Nanobody mutations at a helical face of Providencia excisionase

A lone tyrosine is the only aromatic residue in this binding site on the target, an excisionase from Providencia. It belongs to a helical stretch that mixes lysines and glutamates with leucines, beside a loop bearing a valine and a leucine.

Target sequence: MTLDNAYMTTKDVCEHLRISSRTLDRRRKRAVLPFPEPDCSYQGSENRWFKYKVLEWQTKDSELSKASRK

Starting nanobody sequence: QVQLQESGGGLVQAGGSLRLSCAASGSISSFNAMGWYRQAPGKQRELLASIFSDGGTVYADSVKDRFTISRDNAKNTVYLQINSLKPEDTAVYYCNSFVVYTAPSYSDYWGQGTQVTVSS

The predicted pose of the binder on its target:
């Protein structure tokens, strides 16, 4: 069994990033480097993201934050 | 403005391999990340792999055991080795660069793409 399509729910993302769901929503709506759009988001169903996309965004966000502190 | 040029695509039989290259123009050792994406007809473009300035990498789970991203900073080129190819890997493959010139701003640059076609 492969893990090729491992998903993270909103709860999983918030736990991984150690942020609230309100903060995640702000990240999704942010003009600069918004959090990625969900990979599965039917009406009435919970949003889900592929884990590798969350990790990739997290690393890019870290690069941007480092540049901002200078 | 950064220009990216992909090469190395083509027609290959299932089980085969290709090495894709992405040559960047200009002064580019300062890129914060570079990545490979693909888009098959009728599907959304999907991230396959990224390589970051510190050498770290991220791979889509669907390809992590078959694809390898690498870079040569002296040549300003990023590579994607794609092994054990399957018909479902057929797509246009795109190179991308992520560059932070002045925070909080960043730029994304995209190549024109290279076609990979895998026959059964």
């Amino acid at each position: 069994m492969t893990l090729d399509n491992a998903y993270m729910t909103t709860k999983d993302v918030c736990e991984h990033l150690r942020i609230s769901s309100r903060t995640l929503d702000r990240r999704r709506k942010r003009a600069v480097l918004p959090f990625p759009e969900p990979d599965c988001s039917y009406q009435g169903s919970e949003n889900r993201w592929f884990k590798y996309k969350v990790l990739e965004w997290q690393t890019k966000d870290s690069e941007l934050s480092k540049a901002s502190r200078k | 403005q950064v220009q990216l040029q992909e090469s190395g695509g083509g027609l290959v039989q299932a089980g085969g391999s290709l090495r894709l290259s992405c040559a960047a123009s200009g002064s580019i050792s300062s890129f914060n990340a570079m990545g490979w994406y693909r888009q098959a007809p009728g599907k959304q473009r999907e991230l396959l792999a990224s390589i970051f300035s510190d050498g770290g990498t991220v791979y889509a789970d669907s390809v992590k055991d078959r694809f390898t991203i690498s870079r040569d900073n002296a040549k300003n080129t990023v590579y994607l080795q794609i092994n054990s190819l399957k018909p479902e890997d057929t797509a246009v493959y795109y190179c991308n660069s992520f560059v932070v010139y002045t925070a909080p701003s960043y730029s994304d640059y995209w190549g024109q793409g290279t076609q990979v076609t895998v026959s059964s």

All structures and binding effects described here are computed predictions, not measurements. Residues are numbered sequentially along each chain, not by an antibody scheme. Each mutant is made from, and compared with, the best binder so far, called the reference, which is initially the starting nanobody.

1. Is the p.Phe98Gln mutant a weaker or stronger partner for the target? Much weaker, the prediction says. In the reference, Phe98 of the binder's CDR3 loop rests against target Leu33 and Lys60, spanning the target's loop and helix. With glutamine, the binder cannot be placed reliably. A polar amide is probably a poor substitute for a ring lying against leucine and the hydrocarbon stem of lysine.

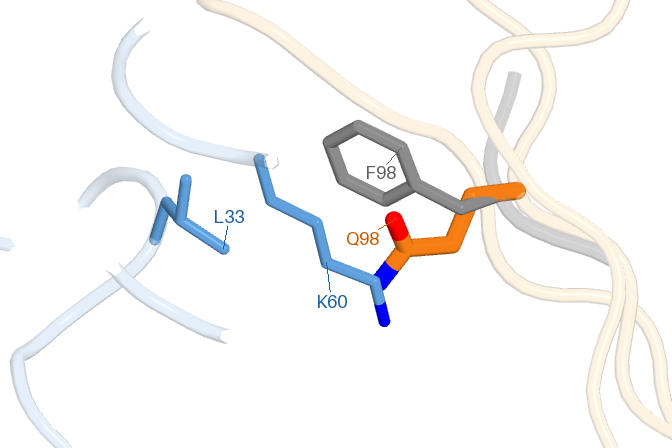
The p.Phe98Gln mutant is laid onto the reference pose, with the old side chain in gray, the new one in orange, and target Leu33 and Lys60 in blue. The close-ups each come from a single predicted structure, whose polar contacts are dashed; the text goes by what most predictions agree on, which may be fewer bonds.

2. Should I worry that p.Tyr106Ser might wreck binding? Yes, binding is predicted to worsen sharply. Tyr106 in CDR3 covers Val32 and Leu33 of the target's loop, whereas the serine mutant has no dependable modelled position. A small polar side chain presumably leaves this greasy patch without a partner, and tyrosine stays.

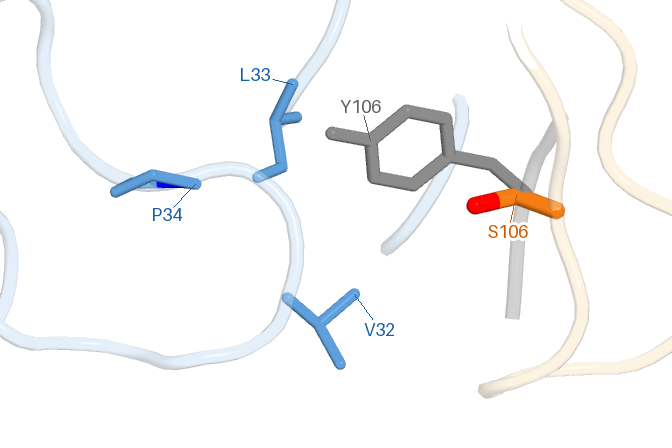
The p.Tyr106Ser mutant is superimposed on the reference pose beside target Val32, Leu33 and Pro34.

3. How does p.Val100Phe affect recognition of the target? Predicted recognition suffers badly. Val100 in CDR3 sits against Leu64 and Ala67 on the target helix, and no convincing complex emerges with phenylalanine. Since both side chains are hydrophobic, the likely trouble is fitting a bulky ring so close to the helix.

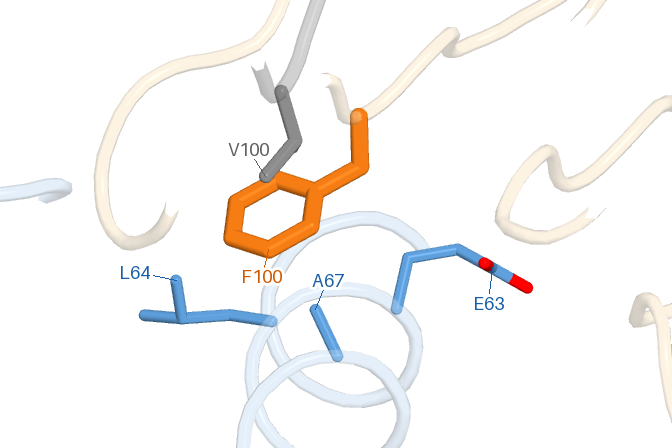
The p.Val100Phe mutation is shown with target Glu63, Leu64 and Ala67.

4. Is binding preserved, improved or reduced following p.Phe98Asp? Greatly reduced, by computation. The CDR3 ring that meets target Leu33 and Lys60 gives way to a short carboxylate, and the binding geometry becomes uncertain. Any attraction to the lysine seems unable to repay the lost packing and the cost of putting a charge beside leucine.

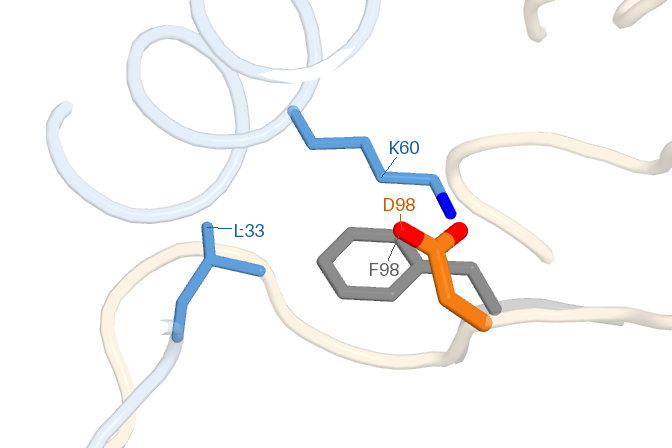
The p.Phe98Asp mutant is overlaid on the reference pose near target Leu33 and Lys60.

5. Is p.Ala33Pro better, worse or the same as the reference for binding? Far worse, as modelled. Binder Ala33 in CDR1 only grazes target Lys60, and the mutant yields no trustworthy arrangement, so the contacts explain little. Proline restricts the backbone and removes its amide hydrogen, which may distort this part of the nanobody.

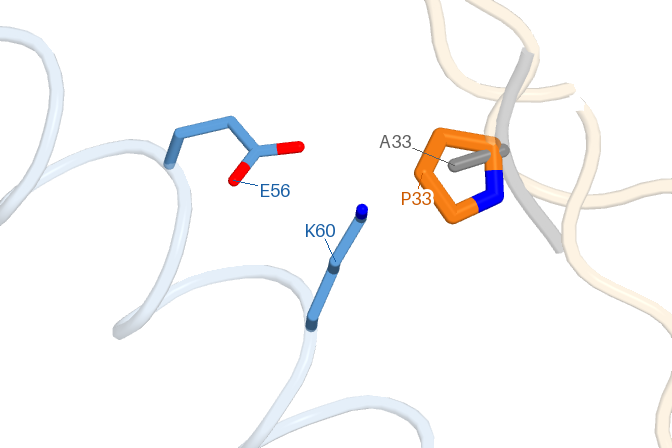
The p.Ala33Pro mutant is placed on the reference pose with target Glu56 and Lys60.

6. Does the p.Tyr106Asn mutant bind more tightly than the reference? No, predicted binding is much weaker. Without the CDR3 tyrosine against target Val32 and Leu33, the binder again lacks a reliable placement. Asparagine, like serine, is probably too polar for that surface. The starting nanobody remains the reference.

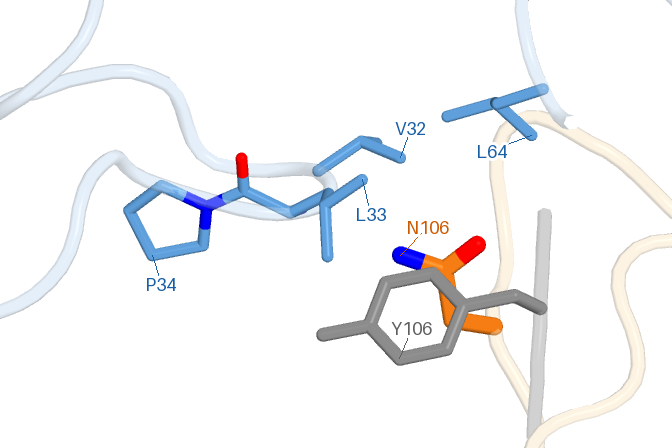
The p.Tyr106Asn mutant is laid over the reference pose beside target Val32, Leu33, Pro34 and Leu64.

7. Does p.Phe52Gly make a weaker or stronger partner? Stronger, it appears from the model. Binder Phe52 in CDR2 leans on target Glu56 and Thr59, while glycine merely brushes target Glu63. The gains come in CDR1, where Phe31 now meets target Lys66 and Ala67, and Asn32 forms a backbone hydrogen bond to target Glu63. Removing the ring may let neighbouring residues settle against the helix. This mutant becomes the reference.

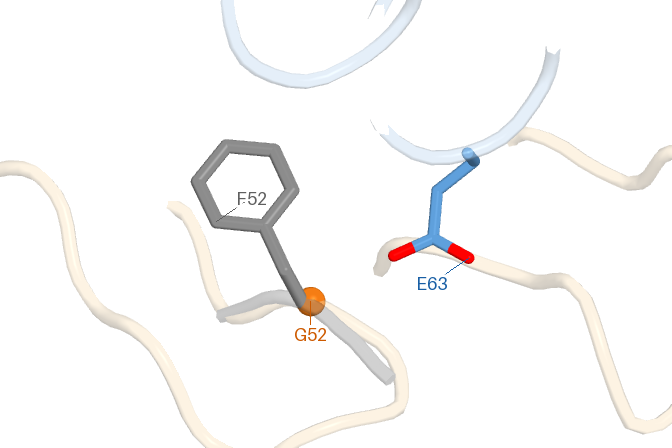
The p.Phe52Gly mutation is shown near target Glu63, with the previous binder laid onto the new pose.

8. Is there reason to fear that p.Val100Ile harms binding? Yes, binding is expected to worsen. Isoleucine touches target Glu63, Leu64 and Ala67, just as the CDR3 valine now does. However, binder Phe31 leaves target Lys66 and Ala67, and binder Asn32 trades its backbone hydrogen bond to target Glu63 for simple contact. Together with the phenylalanine result, this suggests there is little room for anything larger than valine, which stays.

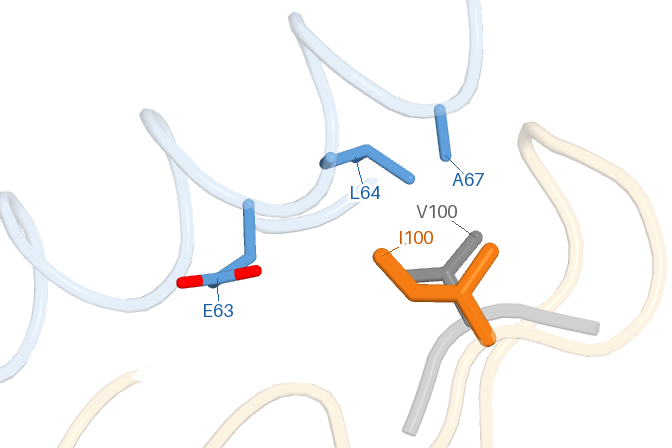
The p.Val100Ile mutation appears with target Glu63, Leu64 and Ala67.

9. What does p.Ser53Gln do to recognition? It looks essentially the same in the prediction. This CDR2 position keeps its backbone hydrogen bond to target Glu63 but loses serine's side-chain bonds to target Glu63 and Lys66. The salt bridge from binder Asp108 to target Lys60 also goes. Such polar contacts may bring little net benefit when water can replace them. The reference keeps serine.

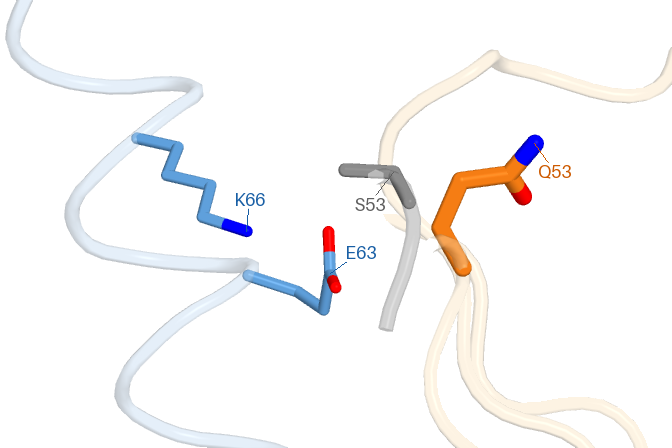
The p.Ser53Gln mutation is drawn beside target Glu63 and Lys66.

10. Following p.Pro104Arg, is binding preserved, improved or reduced? Improved, according to the calculation. Proline and arginine each lie against target Val32 from CDR3, and binder Ala103 loses its contact with target Ala67, so the contacts do not account for the gain. One possibility is that the loop benefits from shedding proline's rigidity. The mutation is carried forward.

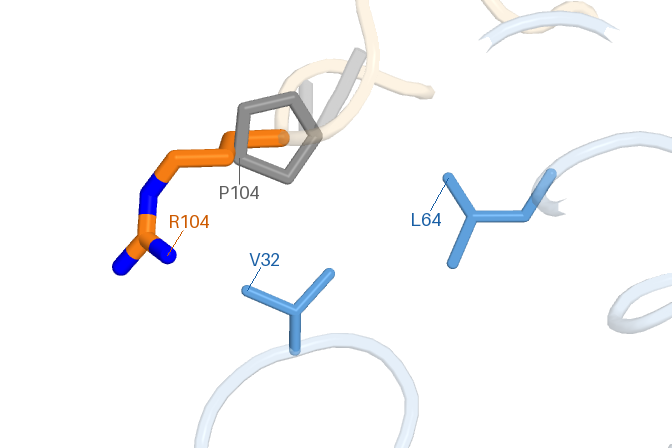
The p.Pro104Arg mutation is shown with target Val32 and Leu64.

11. Would p.Arg104Ser bind better, worse or the same? About the same, as predicted. Arginine rests on target Val32, which serine hardly reaches. Neither a long side chain nor a positive charge seems necessary at this CDR3 position, supporting the idea that the earlier gain comes from removing proline. Arg104 remains in the reference.

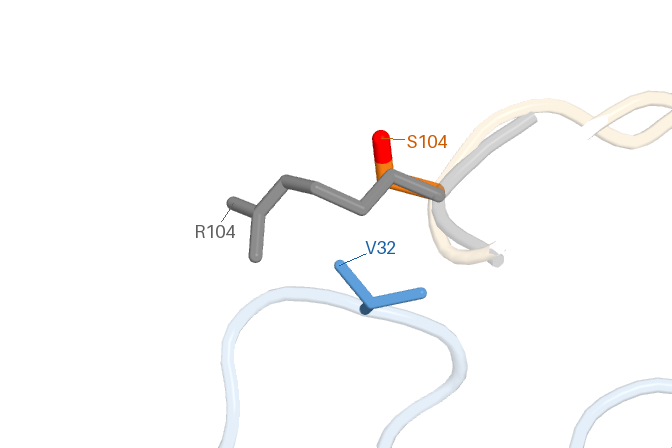
The p.Arg104Ser mutation appears next to target Val32.

12. Does p.Tyr106Phe tighten the hold on the target? No, computed binding is essentially unchanged. Removing the hydroxyl from this CDR3 ring sacrifices a hydrogen bond to the backbone of target Leu33. Phenylalanine still covers target Val32 and Leu33 and also reaches Leu64, suggesting that nonpolar contact matters more here than the hydrogen bond. The mutation is not adopted.

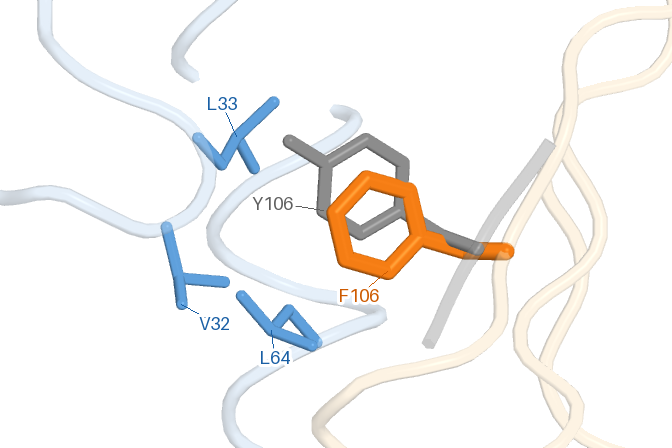
The p.Tyr106Phe mutation is drawn with target Val32, Leu33 and Leu64.

13. Is the p.Tyr106Val mutant a weaker or stronger partner? Apparently neither, in the model. Valine keeps contact with target Val32 but gives up Leu33, and binder Ala103 parts from target Ser68. Binder Asp61 and Ser62 gain backbone hydrogen bonds to target Asp4, although this brings the aspartates' like charges close. A hydrophobic residue may therefore suffice without a ring, with the caveat that serine and asparagine are tested in an earlier reference. Tyrosine is retained.

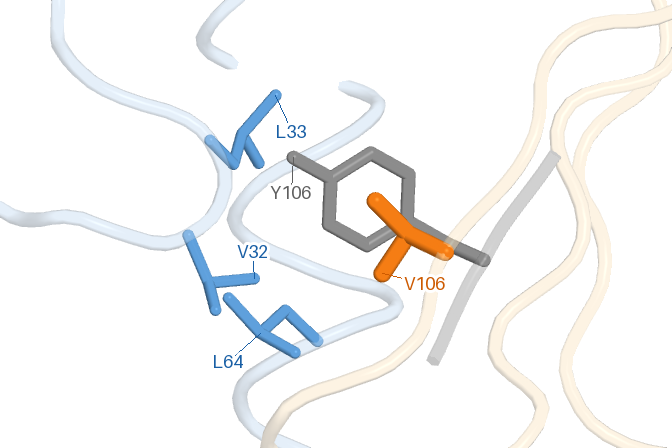
The p.Tyr106Val mutation is shown beside target Val32, Leu33 and Leu64.

14. Should I be concerned about binding with p.Phe98Thr? Yes, it is predicted to fall steeply. Phe98 in CDR3 now touches target Leu33, Lys60 and Glu63, of which threonine keeps only Lys60. Elsewhere, binder Gln44 and Ser50 lose hydrogen bonds to target Tyr52 and Thr59, respectively, and binder Leu47 separates from target Leu55. The ring, which stays, may help seat the whole interface.

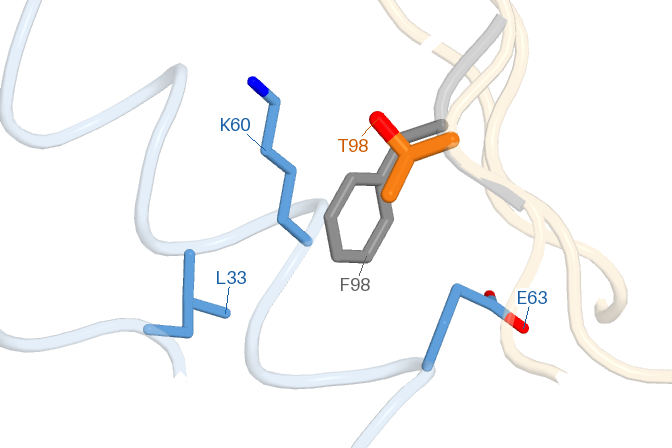
The p.Phe98Thr mutation appears with target Leu33, Lys60 and Glu63.

15. How well does the binder recognise the target after p.Phe98Tyr? Modelled recognition suffers. Tyrosine maintains contact with target Lys60 and Glu63 but not Leu33, and binder Tyr106 also stops packing against that leucine. Keeping a ring seems to limit the damage relative to the other replacements, yet the added hydroxyl may disturb the nonpolar junction between CDR3 and the target loop. Phenylalanine is kept.

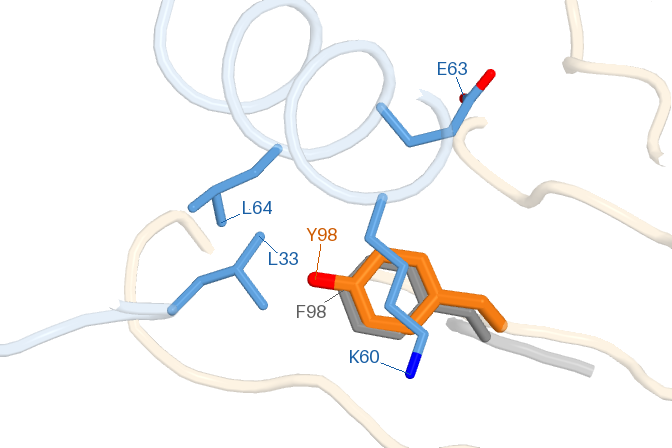
The p.Phe98Tyr mutation is drawn among target Leu33, Lys60, Glu63 and Leu64.

16. Does p.Ser50Arg preserve, improve or reduce binding? It improves predicted binding. Ser50 in CDR2 hydrogen-bonds to target Thr59. Arginine does so too, while also lying along target Glu56 and Thr59, and binder Val58 gains contact with that threonine. This apparently outweighs losing the hydrogen bond from binder Gln44 to target Tyr52 and the contacts of binder Leu47 and Phe98 with target Glu56 and Glu63, respectively. Positive charge near the glutamate may help, though no salt bridge is modelled for the arginine. This mutant becomes the reference.

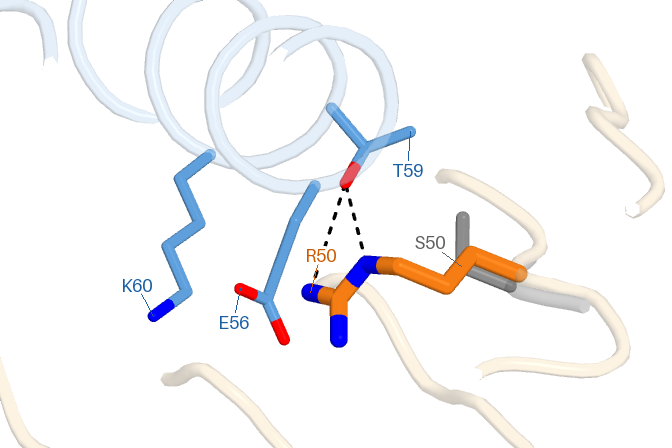
The p.Ser50Arg mutation is shown with target Glu56, Thr59 and Lys60.

17. Is p.Phe31Leu better, worse or the same for binding? Much the same, by prediction. Phe31 in CDR1 meets target Lys66, Ala67 and Lys70, and leucine retains all but Lys70. Binder Ala33 and Phe98 pick up target Glu63, while binder Val100 loses target Ala67. A smaller hydrophobic side chain seems adequate at this end of the helix, but the reference is unchanged.

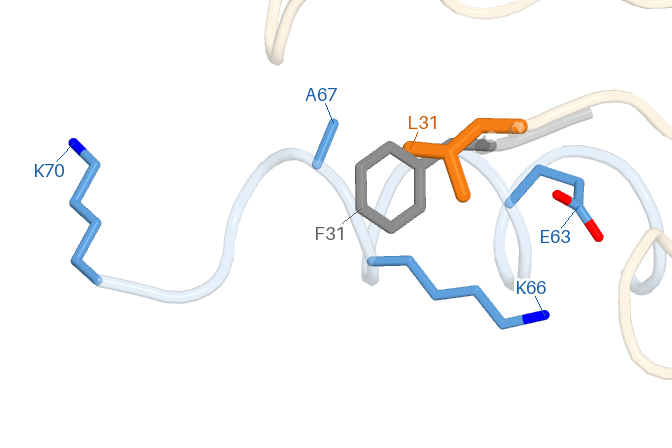
The p.Phe31Leu mutation appears beside target Glu63, Lys66, Ala67 and Lys70.

18. Does the p.Val58Thr mutant bind more tightly than the reference? No, computed binding is weaker. Val58 in CDR2 nestles against target Leu55 and Thr59, whereas threonine touches only Leu55, although binder Phe98 regains target Glu63. Valine and threonine have similar shapes, so exchanging a methyl for a hydroxyl probably spoils a nonpolar contact. Valine stays.

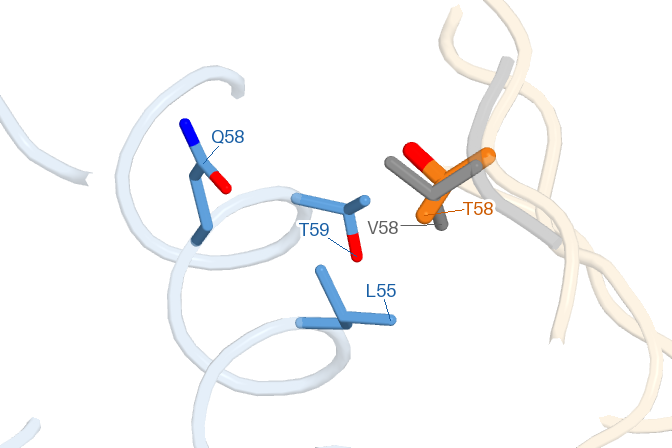
The p.Val58Thr mutation is drawn with target Leu55, Gln58 and Thr59.

The best design overall combines p.Phe52Gly, p.Pro104Arg and p.Ser50Arg. It is predicted to bind far better than the starting nanobody, and its interface is modelled with confidence.

Final sequence: QVQLQESGGGLVQAGGSLRLSCAASGSISSFNAMGWYRQAPGKQRELLARIGSDGGTVYADSVKDRFTISRDNAKNTVYLQINSLKPEDTAVYYCNSFVVYTARSYSDYWGQGTQVTVSS

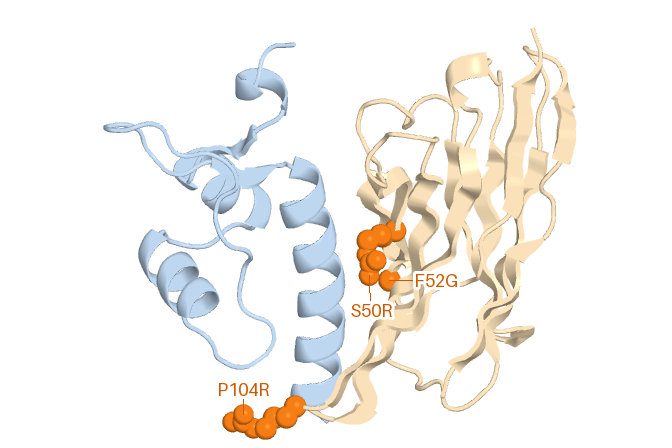
The whole final complex shows the target in pale blue and the binder in pale orange, with side chains that differ from the start as orange spheres.

What does this target want from a binder? The predictions favor a hydrophobic CDR3 surface spanning the target's loop and helix. That means Phe98 against target Leu33 and Lys60, a compact Val100 against target Glu63, Leu64 and Ala67, and tyrosine, phenylalanine or valine at binder position 106 against target Val32. In CDR2, they favor glycine over phenylalanine at position 52, arginine at 50 along target Glu56 and Thr59, and valine at 58 against target Leu55 and Thr59. Binder position 31 accepts phenylalanine or leucine, and 104 accepts arginine or serine.

Polar contacts complete the modelled interface. Binder Asn32 and Ser53 hydrogen-bond to target Glu63, and binder Tyr37 to target Glu56. Binder Asp54, Asp61 and Asp108 pair with target Lys66, Lys51 and Lys60, respectively, although no mutation tests these aspartates directly. The predictions argue against replacing binder Phe98, even with tyrosine, enlarging Val100, putting small polar residues at 58 or 106, and having proline at 33 or 104.